Scientist: The surface to cover is a patch of helices, strands and loops on a GNAT family N-acetyltransferase, mixing aromatic, aliphatic and charged side chains.

The target sequence is: MIEFRKLTIKDKIVFEEYMREWSDLEEIIPTATNYKRYSSFEDMIEIFEMRESGQEWVKNTTFFYFIDGVIIGAANIRHTLTKDLLNTGGHIGYGVGRSYRGQGYATKILQKSLAFARSIGIEKALITCDEDNIASSRVIIKNGGLEDKPYYQSNGVKSRRFWIDI

The starting minibinder, 63 residues long, is: MTTEEARAELRRTYQEKGPSAFLALQWKLLKEFADDPEALQSFRDLVEELGAEKFLPGFGVFE

A model of the two together, with the target as the first chain:
Amino acid sequence: MIEFRKLTIKDKIVFEEYMREWSDLEEIIPTATNYKRYSSFEDMIEIFEMRESGQEWVKNTTFFYFIDGVIIGAANIRHTLTKDLLNTGGHIGYGVGRSYRGQGYATKILQKSLAFARSIGIEKALITCDEDNIASSRVIIKNGGLEDKPYYQSNGVKSRRFWIDI
Amino acid sequence: MTTEEARAELRRTYQEKGPSAFLALQWKLLKEFADDPEALQSFRDLVEELGAEKFLPGFGVFE
């Protein structure tokens, strides 16, 4: 059974299993799902709710992609863009657990995320990736991404920026 | 505590202890001031003023 939904308090064990898909040497994407940033699973759930209501920052929603009760990947959808998000980050950040990469799940997670973005009134979704992330750029382009000017981060890394009409 | 005292503590925490400590304090203040929308907006304005938003959870590049 495929689900694209928010975590509930009952999902603690499966979320902890998903965290093991990410090595100590890699950045957990989206960063909202990095368990180390929270004091407990229960606090993380509460903070996700505060984020969705805009109490912390721009309104944003975090979804997880489940297959048969196993988390494959996740997405964070920002309902509006700040100046920083216009430069890098965009409307949608998403990632796939290490064991599930290269199997088309990123495309499915992006498609589900775009459907949600449309449902909340977004008509043009901004998606970004670092220039060395070829897999992400392919996924974005296959989903109708039209490239805009890049943003050059302070460390010299180029962020490629794409707009998808939804 | 007052909104002004809370803002001062948020600013001091950011300056002395960094963005992570700022976020932890902000989360506590969100709960304490839950019924005060004006205070909550004032805290978000401080995030923008300090540029702290770039450290808030929810940003990421993707695979």

Colleague: Every structure and binding effect here is a model's prediction, not an experimental finding. Each trial is compared with the parent sequence, meaning the best design so far. The starting binder has no reliably predicted position on the target.

Scientist: Should K54A, in binder helix 4, go into affinity maturation?

Colleague: No; it is predicted to undermine binding. It removes a positive charge, but neither version docks convincingly, so contacts cannot say why.

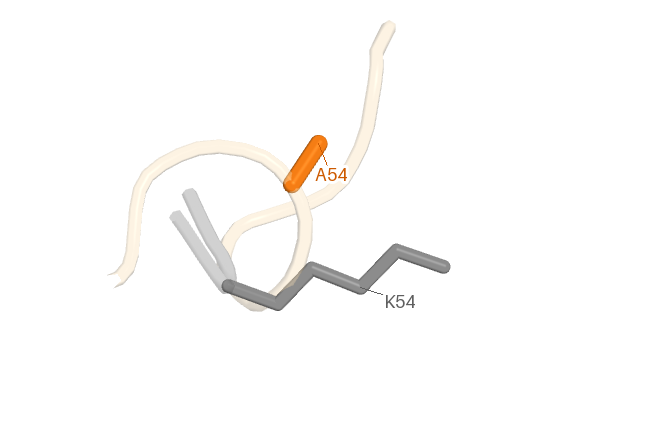
K54A, with the old binder overlaid on the new pose, shows the old side chain gray and the new orange, while target residues, otherwise blue, are too distant to appear. The close-ups each come from a single predicted structure, whose polar contacts are dashed; the text goes by what most predictions agree on, which may be fewer bonds.

Scientist: Do L23G, E53D, F55H and F59W together hurt binding?

Colleague: Yes, predicted binding suffers, and placement stays uncertain. Glycine may loosen binder helix 2, but the helix 4 mutations or the bulkier loop tryptophan could equally matter.

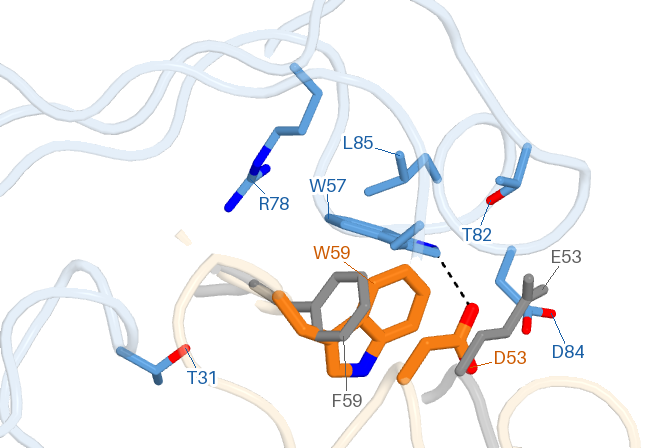
F59W and E53D are shown with target Thr31, Trp57, Arg78 and Asp84.

Scientist: Is the variant with W27Y, E53D, P57R and F62E better, worse or the same?

Colleague: Worse, as modelled. Two helical side chains shrink and the binder's tail loop gains charged residues, with no dependable pose to interpret.

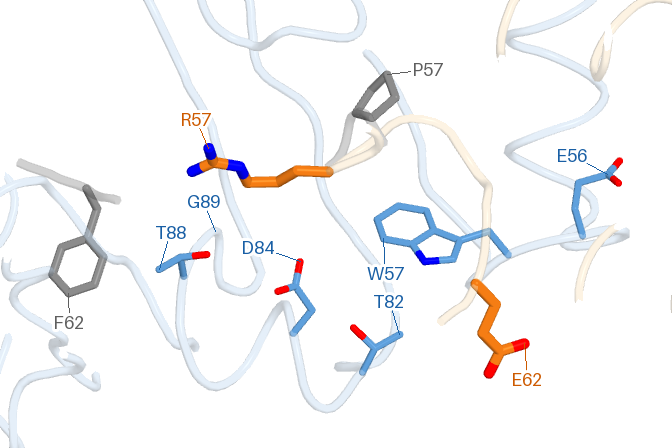
F62E and P57R, with the old binder overlaid, appear with target Glu56, Trp57 and Asp84.

Scientist: What would you expect F59S to do to binding?

Colleague: Probably weaken it, by prediction. The loop trades an aromatic ring for a small polar group, and docking remains unresolved.

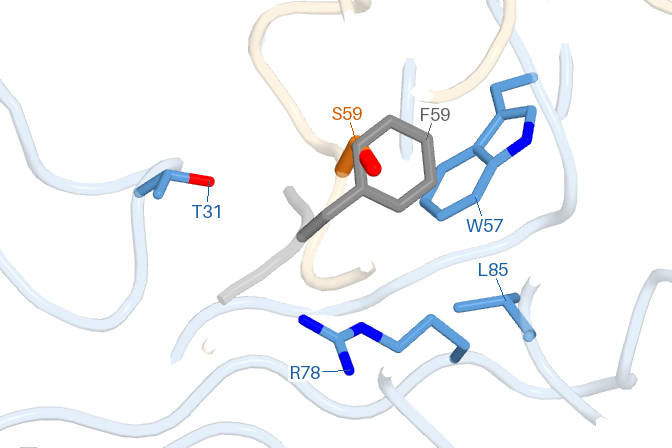
F59S is shown with target Thr31, Trp57, Arg78 and Leu85.

Scientist: Is combining W27Y, L40R, G60R and V61I enhancing, neutral or detrimental?

Colleague: Detrimental to computed affinity. Arginines replace a helix 3 leucine and a flexible loop glycine, but no trustworthy contacts single out any mutation.

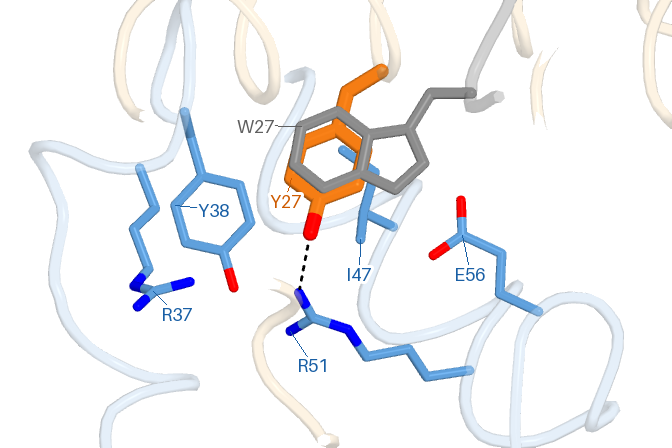
W27Y is shown with target Arg37, Tyr38, Ile47 and Glu56.

Scientist: Should G58D go forward?

Colleague: No; it lowers predicted binding. Aspartate adds charge and restricts the loop's backbone, though without a settled pose the cause is unknown.

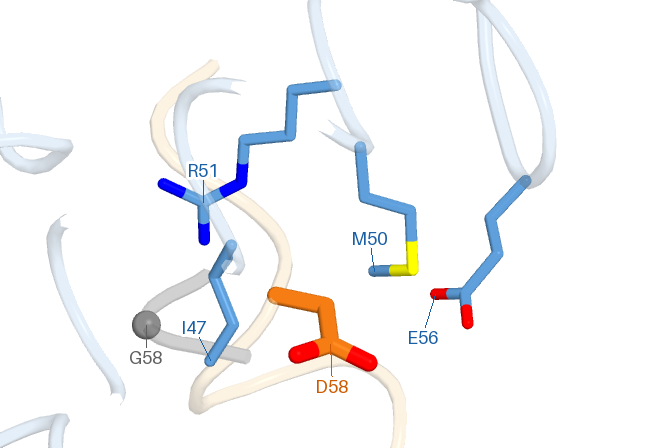
G58D, with the old binder overlaid, appears with target Ile47, Met50, Arg51 and Glu56.

Scientist: Do Q26Y, W27Y, R44Q and G58S hurt?

Colleague: Yes, modelled binding falls. These changes to helices 2 and 3 and the loop leave placement unclear. The start remains the parent sequence.

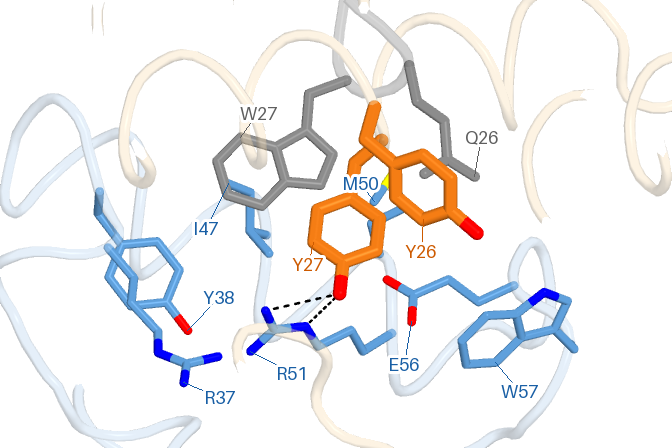
W27Y and Q26Y are shown with target Tyr38, Met50, Glu56 and Trp57.

Scientist: Is P57M with F59H better, worse or the same?

Colleague: Better in the prediction, and both carry forward. The binder now takes a definite position: its Met57 rests against target Trp57 and Arg78, while its His59 grazes target Ile29 and Thr88. Methionine's flexible, nonpolar chain may suit the tryptophan ring, but neither mutation is isolated.

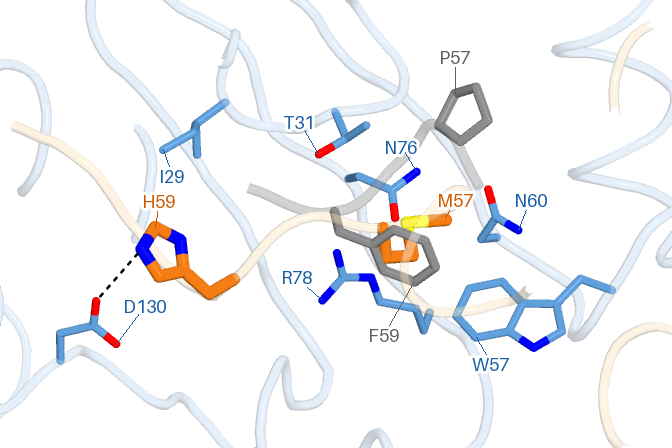
P57M and F59H, with the old binder overlaid, appear with target Ile29, Trp57 and Arg78.

Scientist: What do you expect from R44K with F62H?

Colleague: Stronger predicted binding, so both stay. In binder helix 3, lysine keeps arginine's packing against target Gln55, Glu56 and Trp57 and its hydrogen bond to the Gly54 backbone, dropping the one to Gln55. Binder Phe62 lies against target Trp22, Leu25, Ile29 and Arg101, whereas His62 meets Ala106, Ala135 and Val139. A backbone hydrogen bond to target Thr31 passes from binder Gly58 to Met57. These exchanges offer no obvious explanation.

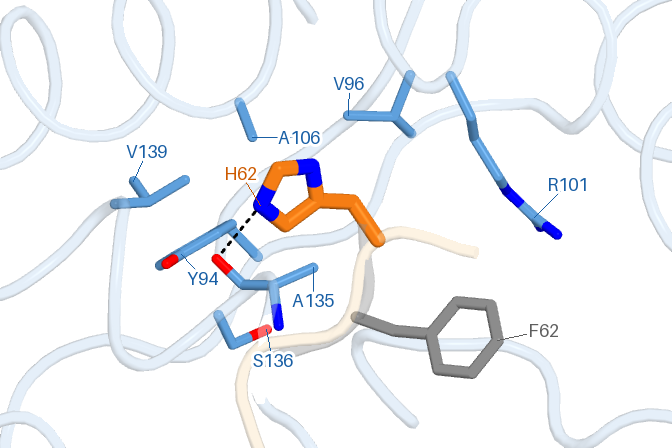
F62H is shown with target Arg101, Ala106, Ala135 and Val139.

Scientist: How would you classify M57Y?

Colleague: Strongly enhancing, as computed, and it joins the parent sequence. Methionine touches target Trp57, Asp84 and Leu85; tyrosine lies against Glu56 and Trp57, without the bond to Thr31. Binder Leu23 and Leu56 gain contacts with target Arg37, and binder Val61 reaches target Cys129, although binder Lys31 loses a salt bridge and Leu56 its earlier packing. Aromatic packing may help, as may this wider rearrangement.

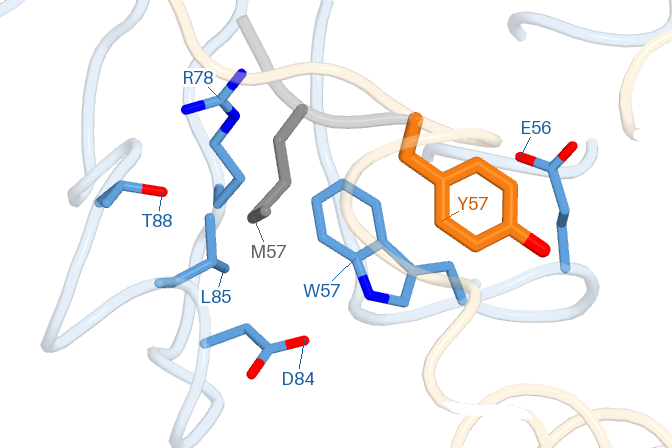
M57Y is shown with target Glu56, Trp57, Asp84 and Leu85.

Scientist: Should K54A go into maturation on this background?

Colleague: No; it again reduces predicted binding. Binder Lys54 hydrogen-bonds to target Gln153, whereas alanine only brushes target Asp84. Binder His62 also loses a backbone bond to target Val96. Lysine's reach and polar tip probably matter here.

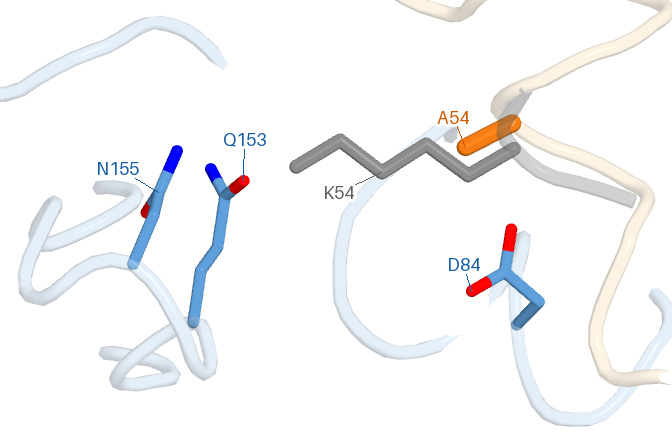
K54A is shown with target Asp84, Gln153 and Asn155.

Scientist: Does L56E, in helix 4, hurt?

Colleague: Yes, predicted binding drops sharply. Binder Leu56 bonds through its backbone to target Arg37, while the variant cannot be placed reliably. Glutamate has the same backbone, so losing a hydrophobic side chain may be what unsettles the region.

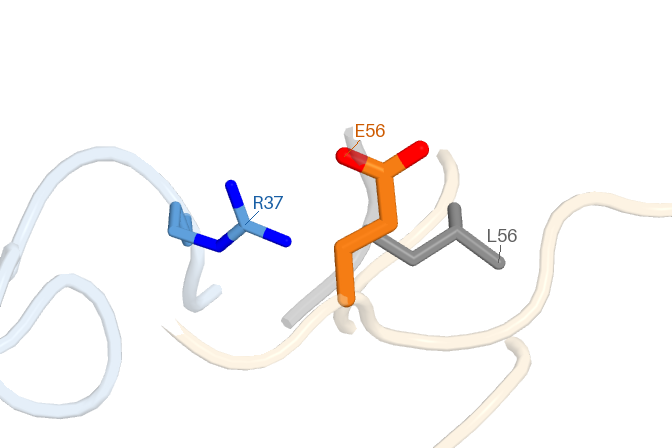
L56E is shown with target Arg37.

Scientist: Is L23Y with H59I better, worse or the same as the parent sequence?

Colleague: Far worse, by prediction. Binder position 23 trades packing on target Arg37 for a hydrogen bond to Arg51. Binder position 59 keeps target Leu85 but shifts from Thr88 and Gly89 to Trp57 and Asp84. Meanwhile binder Val61 loses target Tyr94, Cys129 and Asn133, suggesting that the new contacts cost the tail its seating.

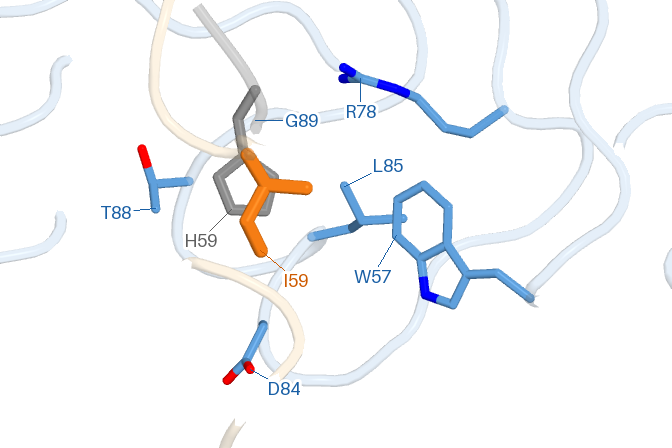
H59I is shown with target Trp57, Asp84, Leu85 and Thr88.

Scientist: What would K44H with G60Y do?

Colleague: Weaken modelled binding greatly. No credible pose remains. Histidine may be too short to keep binder Lys44's bond to target Gly54. Tyrosine may also crowd the spot where binder Gly60 skims target Ile29, Gly93 and Tyr94.

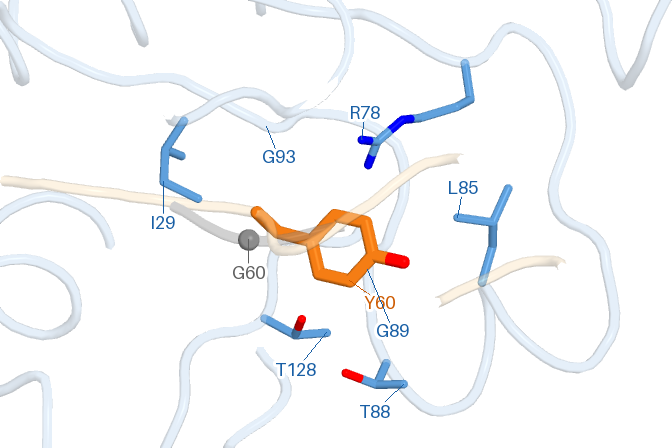
G60Y is shown with target Ile29, Arg78, Gly93 and Thr128.

Scientist: Classify A24Q, L30I, F55Y and Y57V together.

Colleague: Enhancing for predicted affinity, and all carry forward. In binder helix 2, Gln24 hydrogen-bonds to the target's Arg37 backbone, where alanine has no steady contact, and Ile30 preserves leucine's packing against target Met50, Gln55 and Glu56. Binder Tyr55 keeps phenylalanine's backbone bond to target Arg37. Binder Val57 retains target Trp57, exchanging Glu56 for Arg78 and Leu85. Elsewhere, contacts shift from target Arg37 toward Glu56 and Trp57. That may help, but the credit belongs to the set.

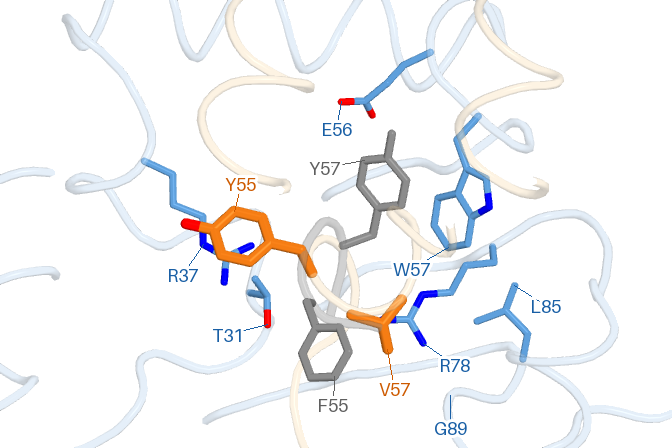
Y57V and F55Y are shown with target Arg37, Trp57, Arg78 and Leu85.

Scientist: Should K44M, V47I, H59Y and E63Q go forward?

Colleague: No; they severely undermine predicted binding, and docking becomes uncertain. Methionine cannot donate lysine's hydrogen bond to target Gly54. Added bulk might also disturb binder Val47 against target Trp57, or binder His59's backbone bond to target Glu27. Binder Glu63 has only glancing contacts to lose.

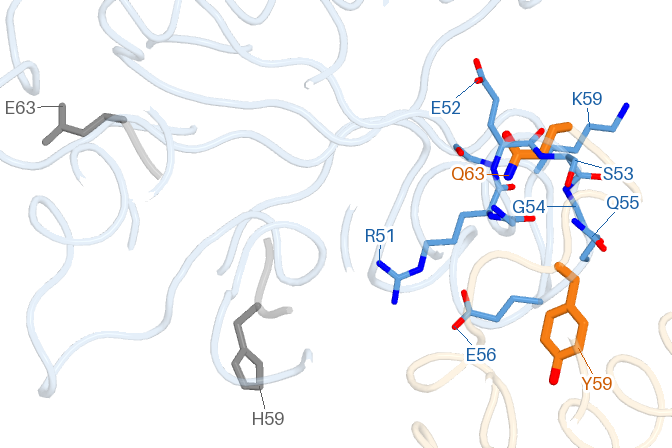
E63Q and H59Y, overlaid on the earlier pose, appear with target Met50, Gly54, Gln55 and Glu56.

Scientist: Do E53Q, L56F, V57I and V61L hurt?

Colleague: Yes, badly, as modelled, leaving no reliable placement. Glutamine would remove binder Glu53's like-charge pairing with target Asp84, but any benefit is hidden. Binder Leu56 and Val57 sit against target Trp57, and binder Val61 skims target Tyr94, so enlarging all three may crowd the interface.

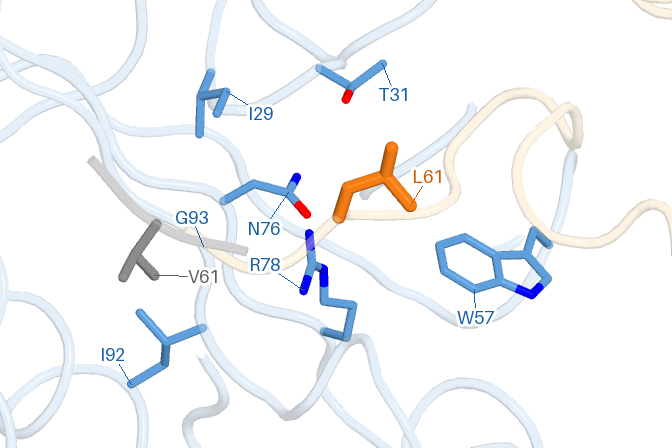
V61L, overlaid on the earlier pose, appears with target Ile29, Thr31, Ile92 and Gly93.

Scientist: Is L23F better, worse or the same?

Colleague: Better in computed binding, and it is kept. Leucine scarcely reaches target Glu56, while phenylalanine packs against it, and binder Tyr55 gains a hydrogen bond to target Arg37. The larger nonpolar ring plausibly fills a gap.

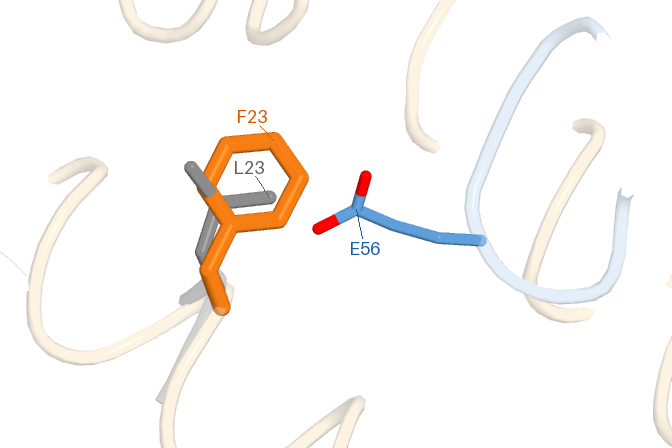
L23F is shown with target Glu56.

Scientist: What do you expect from F23Y with E53R?

Colleague: Much weaker predicted binding, with no convincing pose. Binder Glu53 lies against target Trp57, Thr82 and Asp84 and hydrogen-bonds to Thr82. Arginine might spoil that fit despite complementing Asp84's charge. Alternatively, the added hydroxyl may sit poorly near target Glu56. Both variants with binder Tyr23 fare badly, but neither isolates it.

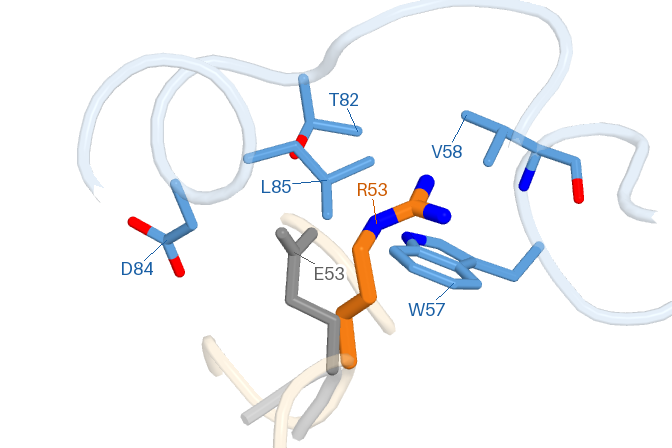
E53R, overlaid on the earlier pose, appears with target Trp57, Thr82 and Asp84.

Scientist: Which design ranks best overall?

Colleague: The one carrying L23F, A24Q, L30I, R44K, F55Y, P57V, F59H and F62H, predicted to bind far better than the start, with a confidently modelled interface.

Its sequence is: MTTEEARAELRRTYQEKGPSAFFQLQWKLIKEFADDPEALQSFKDLVEELGAEKYLVGHGVHE

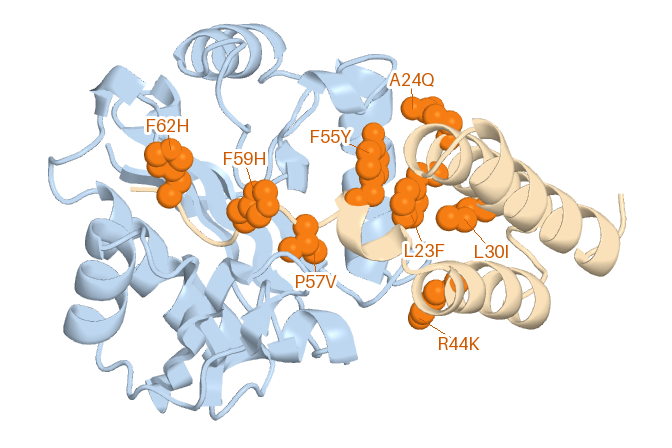
The whole complex shows the target pale blue, the binder pale orange and side chains differing from the start as orange spheres.

Scientist: What does this target want from a binder?

Colleague: The predictions favor enclosing target Glu56 and Trp57 with aromatic and aliphatic side chains: binder Phe23, Trp27, Ile30, Val47, Leu56 and, at 57, valine or tyrosine. Around that core they favor polar groups with reach. Binder Gln24 and Tyr55 hydrogen-bond to target Arg37, Lys44 to target Gly54, and Glu53 to target Thr82, while binder Lys31 and Lys54 form salt bridges with target Glu46 and Asp84.

The favored tail relies heavily on its backbone, with binder Gly58 bonding to target Thr31, Val61 to target Asn133 and Ser136, and His62 to target Tyr94. In this design, binder His62 also rests against target Trp22, Ile29 and Arg101.

The clearest binder changes to avoid are alanine at 54 and glutamate at 56, along with aspartate at 58 and serine at 59 in the starting background. More tentatively, since these come only in combinations, the predictions disfavor tyrosine at 23, losing the long basic side chain at 44, replacing Glu53 and adding bulk at 60 or 61.